# A minibinder against the gliding motility protein GldC

The binder covers a surface of GldC, a protein from Bacteroidota, made of β-strands and the loops that flank them. Leucine, isoleucine and valine side chains lie along the strands, with acidic and amide groups close by. The structures and binding outcomes described here all come from computation, not experiment.

Target sequence: MSNETNNEIVKSSQIRFNVMLDKENLPVQIQWDADDADVDGLQESKAVILSLWDGLQQNALRIDLWTKDMNVEEMNLFMFQTLSTLGDTYERATNNPELAKEIREFAHHFGYKAEVFGPDHVH

Starting binder, 67 residues: EELLEEEIEDFALRATKPVDDEEEAVEYARRFFRGRDFTARFIERRGERYLLAKLDGSNLYLLVPIR

Backbone model:
Amino acid sequence: MSNETNNEIVKSSQIRFNVMLDKENLPVQIQWDADDADVDGLQESKAVILSLWDGLQQNALRIDLWTKDMNVEEMNLFMFQTLSTLGDTYERATNNPELAKEIREFAHHFGYKAEVFGPDHVH
Amino acid sequence: EELLEEEIEDFALRATKPVDDEEEAVEYARRFFRGRDFTARFIERRGERYLLAKLDGSNLYLLVPIR
């Protein structure tokens, strides 16, 4: 093992989620908070898409939640924005702009098909 | 237009890639929980088989798809 990686831990931070369920175990409210976030107090969210890479078993572990008042229009917009920023993340992580561009192009295709661009968007 | 409601049974983490059989699912869960005690049962949701594993003493669930 090379000496170039230093695994000394100098700080830790938590990200926390509160999920409130109704009597049928459906989410009615999602709150979140994070150490080092530039916000005070708990924040509200209607949806969470979380993917955790288990490097030992090479498997993505998923938590996908949304509140009862999230509708399809909002989910389409959320998905479009998520896909778009995944392209940005991939480029930053790998320095591969060509494949990142393909991700962003699919995001736009999804947005067109899901009608997230509104009625004033021709195509 | 309303989204289909997602059933959440105790904040399950869902693994993306399935394992080949029930024995492998239990072994996956054993590694995931790092040898801590868990309970598990086989379930089926929408035609797909899973191991549902719960870490003892917590609300942490793991779903491992099979096949």

In the starting model, the binder's first strand and the loop after it pair with the target backbone at Arg62 and Ala60. Its first helix lies against target Leu26, Leu65, Trp66 and Met70 to Val72, while its second covers Gln57, Asn59 and Leu61. Each variant is built on, and compared with, the current lead, initially this design. Substitutions always refer to the binder.

## T16D/F32N

T16D/F32N is predicted to weaken binding greatly, leaving no reliable bound structure. In the lead, binder Thr16 hydrogen-bonds to the target's Ala60 backbone, and Phe32 in the second helix rests against target Leu61. A charge beside the paired backbones and an amide against leucine could each be costly. The variant is dropped.

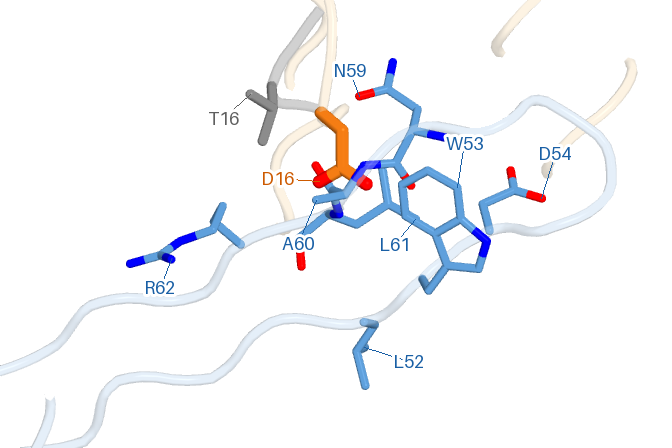
T16D laid onto the earlier pose near target Asn59, Ala60 and Leu61, with the old side chain gray, the new one orange and target residues blue. The close-ups each come from a single predicted structure, whose polar contacts are dashed; the text follows the consensus of the predictions, so the two can differ.

## K17Y/Y28F

K17Y/Y28F scores about level with the lead, which stays. Binder loop residue 17 still bonds to target Asn59 through its backbone. Phe28 keeps the tyrosine's contacts with target Gln57 and Asn59 and adds Leu61, so the hydroxyl seems dispensable in this pose.

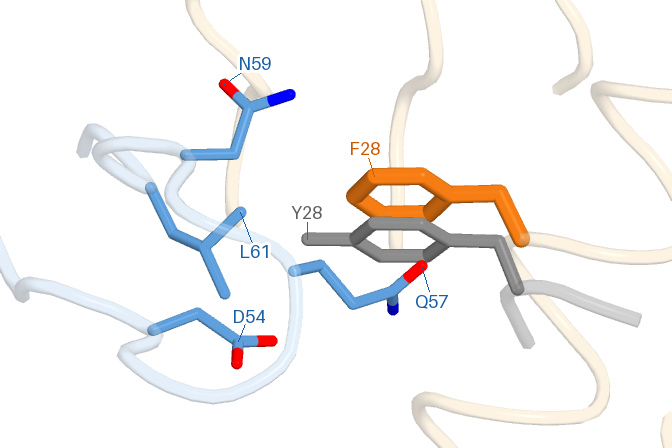
Y28F with target Asp54, Gln57, Asn59 and Leu61.

## D10N

D10N leaves predicted binding essentially unchanged and is not kept. Asp10, in the binder's first helix, has no stable target contact, and asparagine only grazes Leu26, Asp64 and Leu65. Binder Phe11 gains nonpolar contacts, perhaps offset as Leu3 loses some and Arg14 loses its salt bridge to target Asp64.

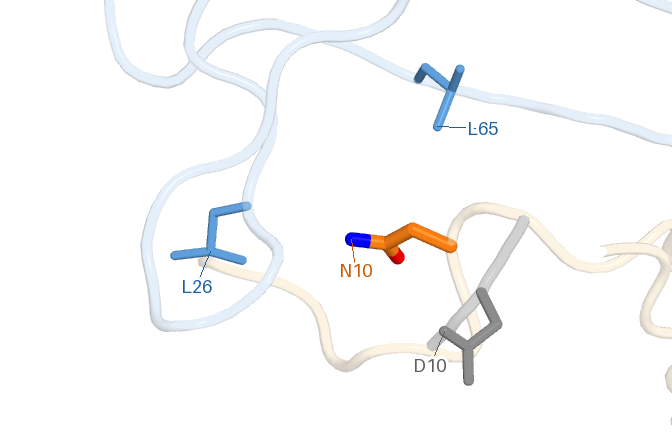
D10N near target Leu26 and Leu65, with the old binder laid onto the new pose.

## L4M/R31Q

With L4M/R31Q, the score hardly moves. Binder Met4 forms a backbone hydrogen bond to target Trp66, which leucine only brushed, and Gln31 hydrogen-bonds to target Gln57, where arginine simply leaned. Such bonds may merely replace bonds to water. The lead stays.

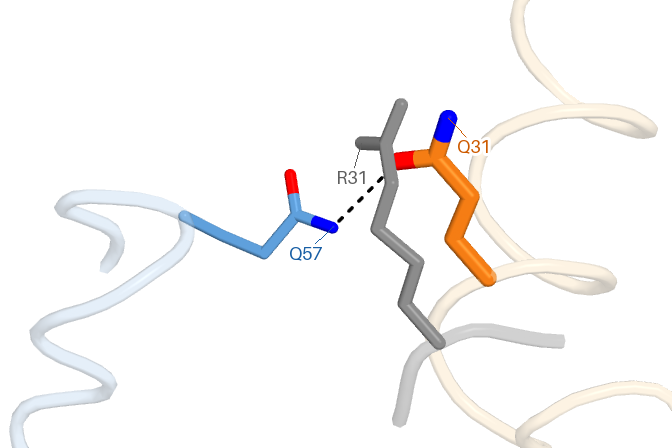
R31Q with target Gln57.

## L13D/A15M

L13D/A15M scores far below the lead and yields no trustworthy pose. Both positions are in the binder's pairing strand, where Leu13 contacts target Ile63 and Ala15 lightly touches Asn59 to Leu61. Aspartate may bring charge into a nonpolar site, and methionine may crowd a small space. Neither is kept.

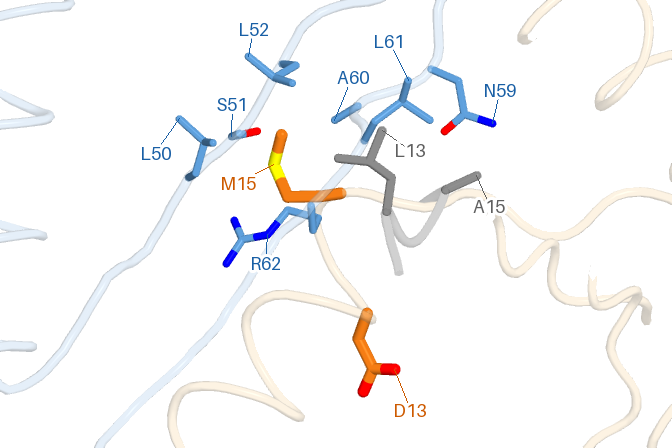
L13D/A15M laid onto the earlier pose near target Leu50, Leu52 and Leu61.

## A15W/K17R

A15W/K17R is predicted to weaken binding severely. No dependable complex emerges, and the lead stays. Arginine preserves the charge of binder Lys17, whereas tryptophan greatly enlarges Ala15 beside target Asn59 to Leu61. Crowding at position 15 would fit both this variant and the last, though neither isolates it.

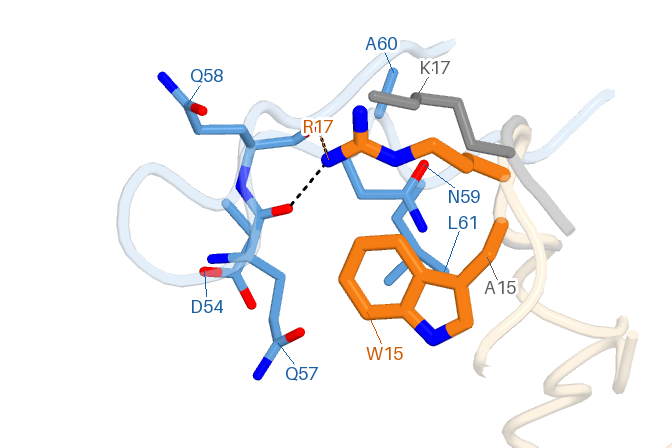
A15W/K17R with target Asp54, Gln57, Asn59 and Leu61.

## K17M

K17M is predicted to strengthen binding and becomes the current lead. Binder residue 17 keeps its backbone bond to target Asn59, and its side chain now lies against that residue too. Flexible and uncharged, methionine probably settles there without the cost of drawing lysine's charge out of water.

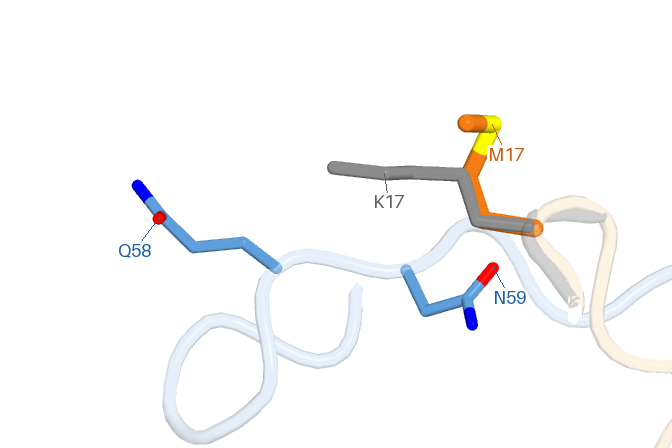
K17M with target Gln58 and Asn59.

## L3E/F32L

L3E/F32L scores above the lead, and both substitutions are carried forward. Binder Leu3 had contacted target Trp66, Met70, Asn71, Val72 and Met75; glutamate holds none of them. Leu32 maintains the contact with target Leu61.

The pose shifts. Binder residues 4 to 6 lose contacts, while Asp10 meets target Leu26 and Tyr28 hydrogen-bonds to target Asp54. This seating may outweigh the lost nonpolar contacts, but neither substitution can be credited alone.

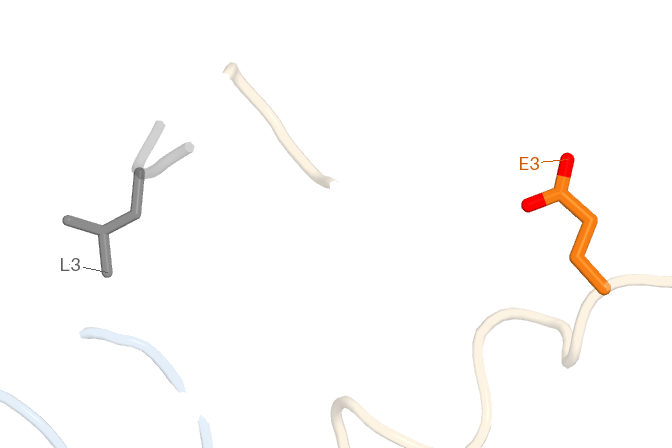
L3E, with the old binder laid onto the new pose and no target residue near enough to draw.

## E7Y/D10Y

Predicted binding weakens sharply with E7Y/D10Y, and the lead stays. In the binder's first helix, Tyr7 adds target Leu21 to the Asn25 contact, and Tyr10 spreads from Leu26 to Pro27, Leu65 and Trp66. The pose moves, so the rings may win these contacts at the expense of the overall fit.

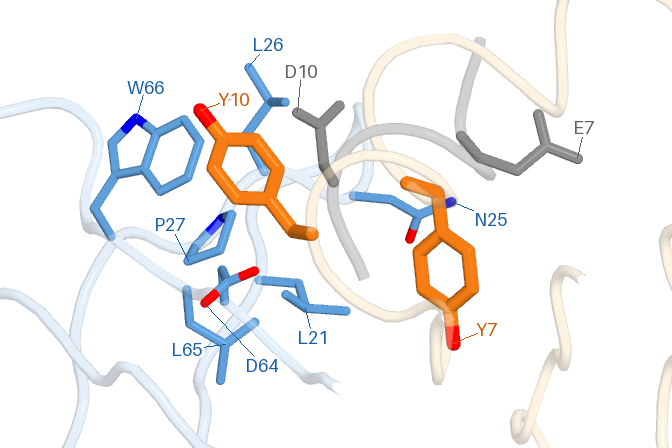
E7Y/D10Y with target Leu21, Asn25, Leu26 and Trp66.

## L13F

L13F scores below the lead and is set aside. Binder Leu13 now spans target Leu61 and Ile63, but phenylalanine retains only Ile63. Although binder Phe11 also reaches Ile63 in this variant, a branched side chain appears to suit position 13 better than a flat ring.

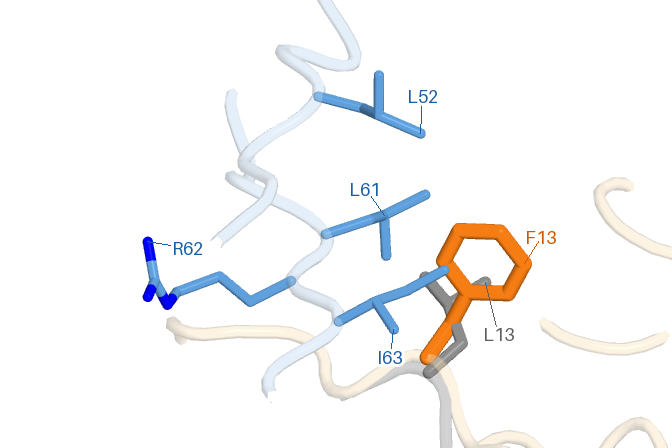
L13F with target Leu52, Leu61 and Ile63.

## D10N/V64I

D10N/V64I is predicted to strengthen binding and takes over as the current lead. Binder Asn10 touches target Leu26 as aspartate did, while position 64, in the binder's fourth strand, has no lasting target contact either way. The contacts do not explain the gain. A neutral amide may suit Leu26 in the shifted pose, or isoleucine may fill out the binder's fold.

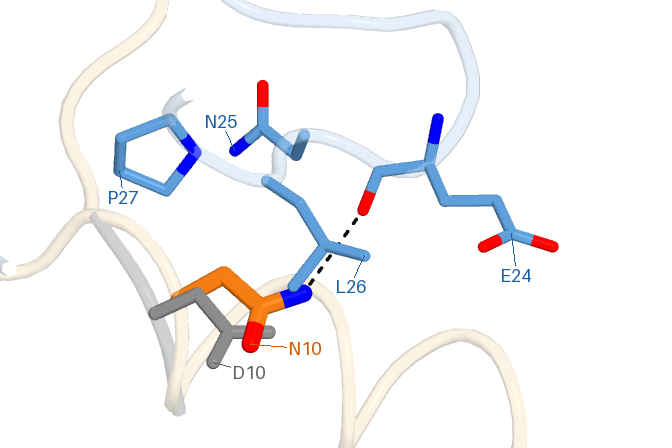
D10N beside target Glu24 to Pro27.

## M17L/Y28V

M17L/Y28V scores below the lead, so neither substitution is retained. Binder Leu17 reproduces methionine's contacts with target Asn59. Val28 still touches target Gln57 but cannot hydrogen-bond to Asp54, making the loss of tyrosine the likelier cause.

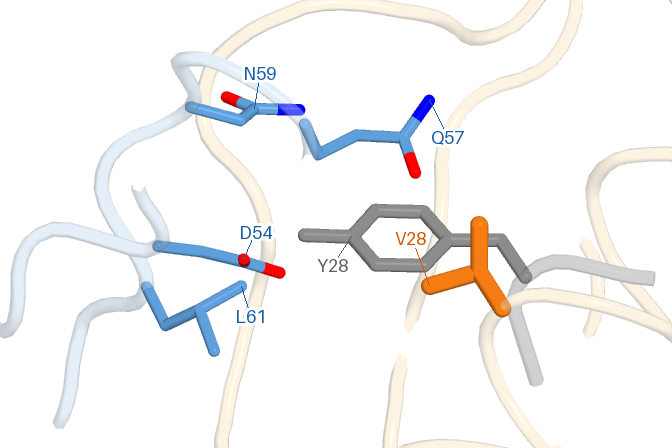
Y28V with target Asp54, Gln57, Asn59 and Leu61.

## I8V/N59D

I8V/N59D makes little difference to predicted binding, and the lead stands. Binder position 8 has no persistent target contact with either residue. The binder's own Asn59, in a loop, rests against target Leu21, whereas aspartate only skims Leu21 and Asn25.

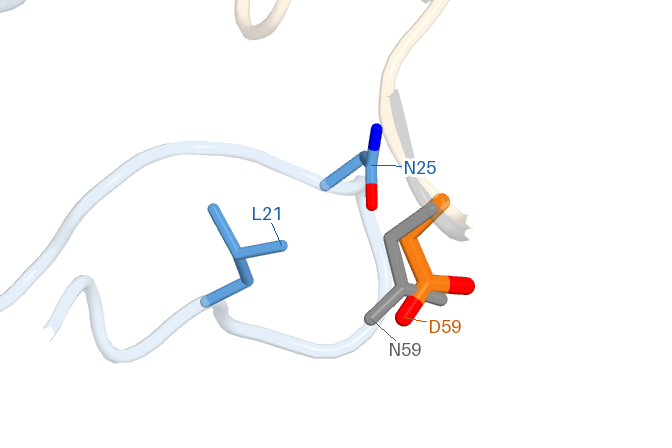
Binder N59D with target Leu21 and Asn25.

## Y28F/L32W

Y28F/L32W falls far below the lead in score and is discarded. Binder Phe28 touches target Gln57, Asn59 and Leu61 but loses the bond to Asp54, which the tyrosine did not yet make when Y28F was first tried. Trp32 contacts both Leu61 and Asp54, possibly shielding the acid from water just as its partner is removed.

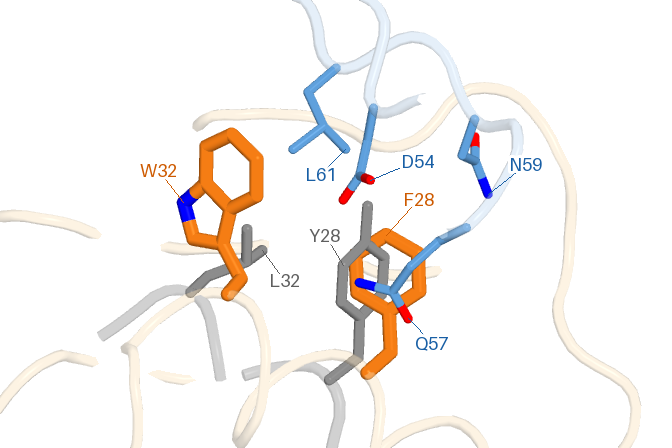
Y28F/L32W with target Asp54, Gln57, Asn59 and Leu61.

## Y28F/L32A

Y28F/L32A is predicted to weaken binding greatly, and the lead stays. Binder Phe28 again lacks the bond to target Asp54, though its backbone bonds to Gln57. Ala32 is too short to reach target Leu61. Since this variant and the last share Y28F, they cannot show how much the size of residue 32 matters.

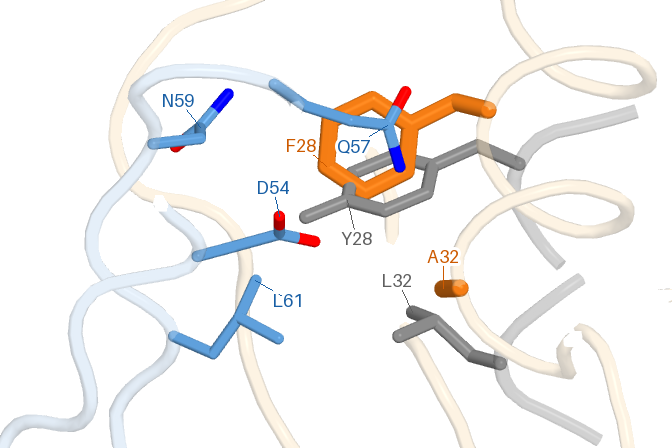
Y28F/L32A with target Asp54, Gln57, Asn59 and Leu61.

## N59D

N59D alone scores on a par with the lead and is not adopted. The binder loop's contact with target Leu21 loosens once more, suggesting that it contributes little.

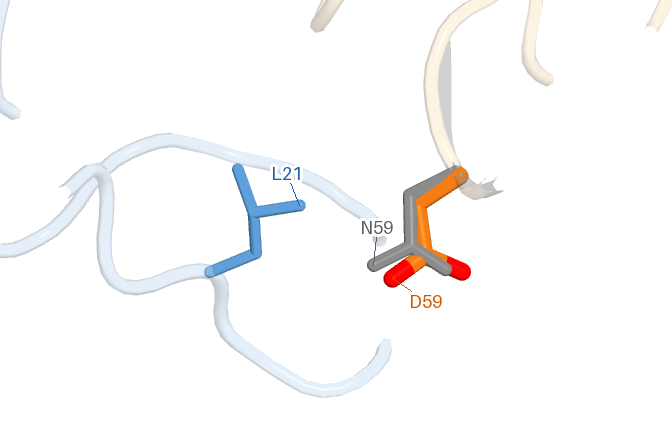
Binder N59D with target Leu21.

## A12D/T16S

A12D/T16S brings a large predicted weakening of binding and is dropped. Binder Asp12 grazes target Arg62 and Ile63, as alanine did. Ser16 keeps threonine's hydrogen bonds, although binder Met17 no longer lies against target Asn59. Such small contact changes do not account for the decline. Aspartate's poor fit to β-strands, or the loss of threonine's methyl group, may unsettle the pairing segment.

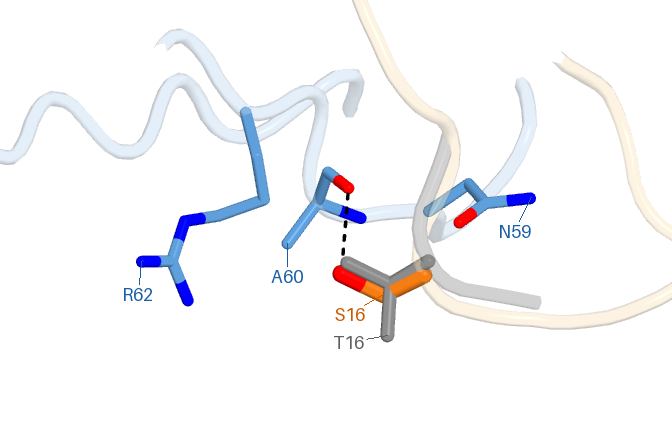
T16S with target Asn59, Ala60 and Arg62.

## F11A

F11A is predicted to weaken binding, so the lead is retained. Binder Phe11 covers target Val19, Leu21 and Leu65; alanine holds none of them, and the pose shifts. The ring probably anchors this end of the strand by burying nonpolar surface.

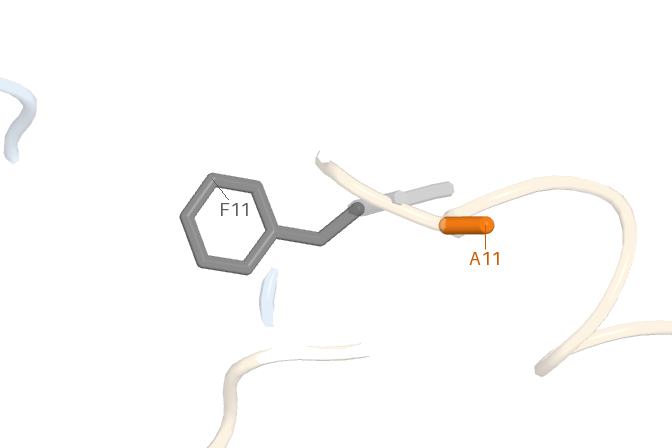
F11A, with the old binder laid onto the new pose and no target residue within drawing range.

## The final design

The best design is the lead established by D10N/V64I, which carries L3E/D10N/K17M/F32L/V64I. It scores far above the start, and its interface is modelled with confidence.

Final binder: EEELEEEIENFALRATMPVDDEEEAVEYARRLFRGRDFTARFIERRGERYLLAKLDGSNLYLLIPIR

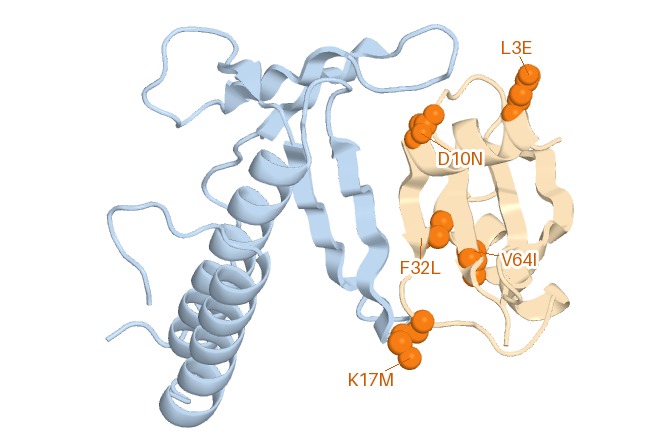
The final complex, with the target pale blue, the binder pale orange and side chains that differ from the start as orange spheres.

## What GldC wants from a binder

The predictions favor a strand and loop that pair with the target backbone, joining binder Arg14 to target Arg62 and Thr16 to Ala60. Nonpolar side chains support the pairing: an aromatic ring at 11 over target Val19, Leu21 and Leu65, leucine at 13 across Leu61 and Ile63, and methionine at 17 against Asn59.

In the second helix, the favored model has binder Tyr28 hydrogen-bonding to target Asp54, Arg31 forming a salt bridge with the same acid, and Leu32 covering Leu61. Contacts from the start of the first helix appear expendable, and binder position 59 tolerates amide or acid.

The predictions argue against shrinking Phe11 or putting phenylalanine at 13. Less certainly, because the substitutions came in pairs, they disfavor aspartate at 12, 13 or 16, bulk at 15, tyrosines at 7 and 10 together, and removing the Tyr28 hydroxyl once it engages target Asp54.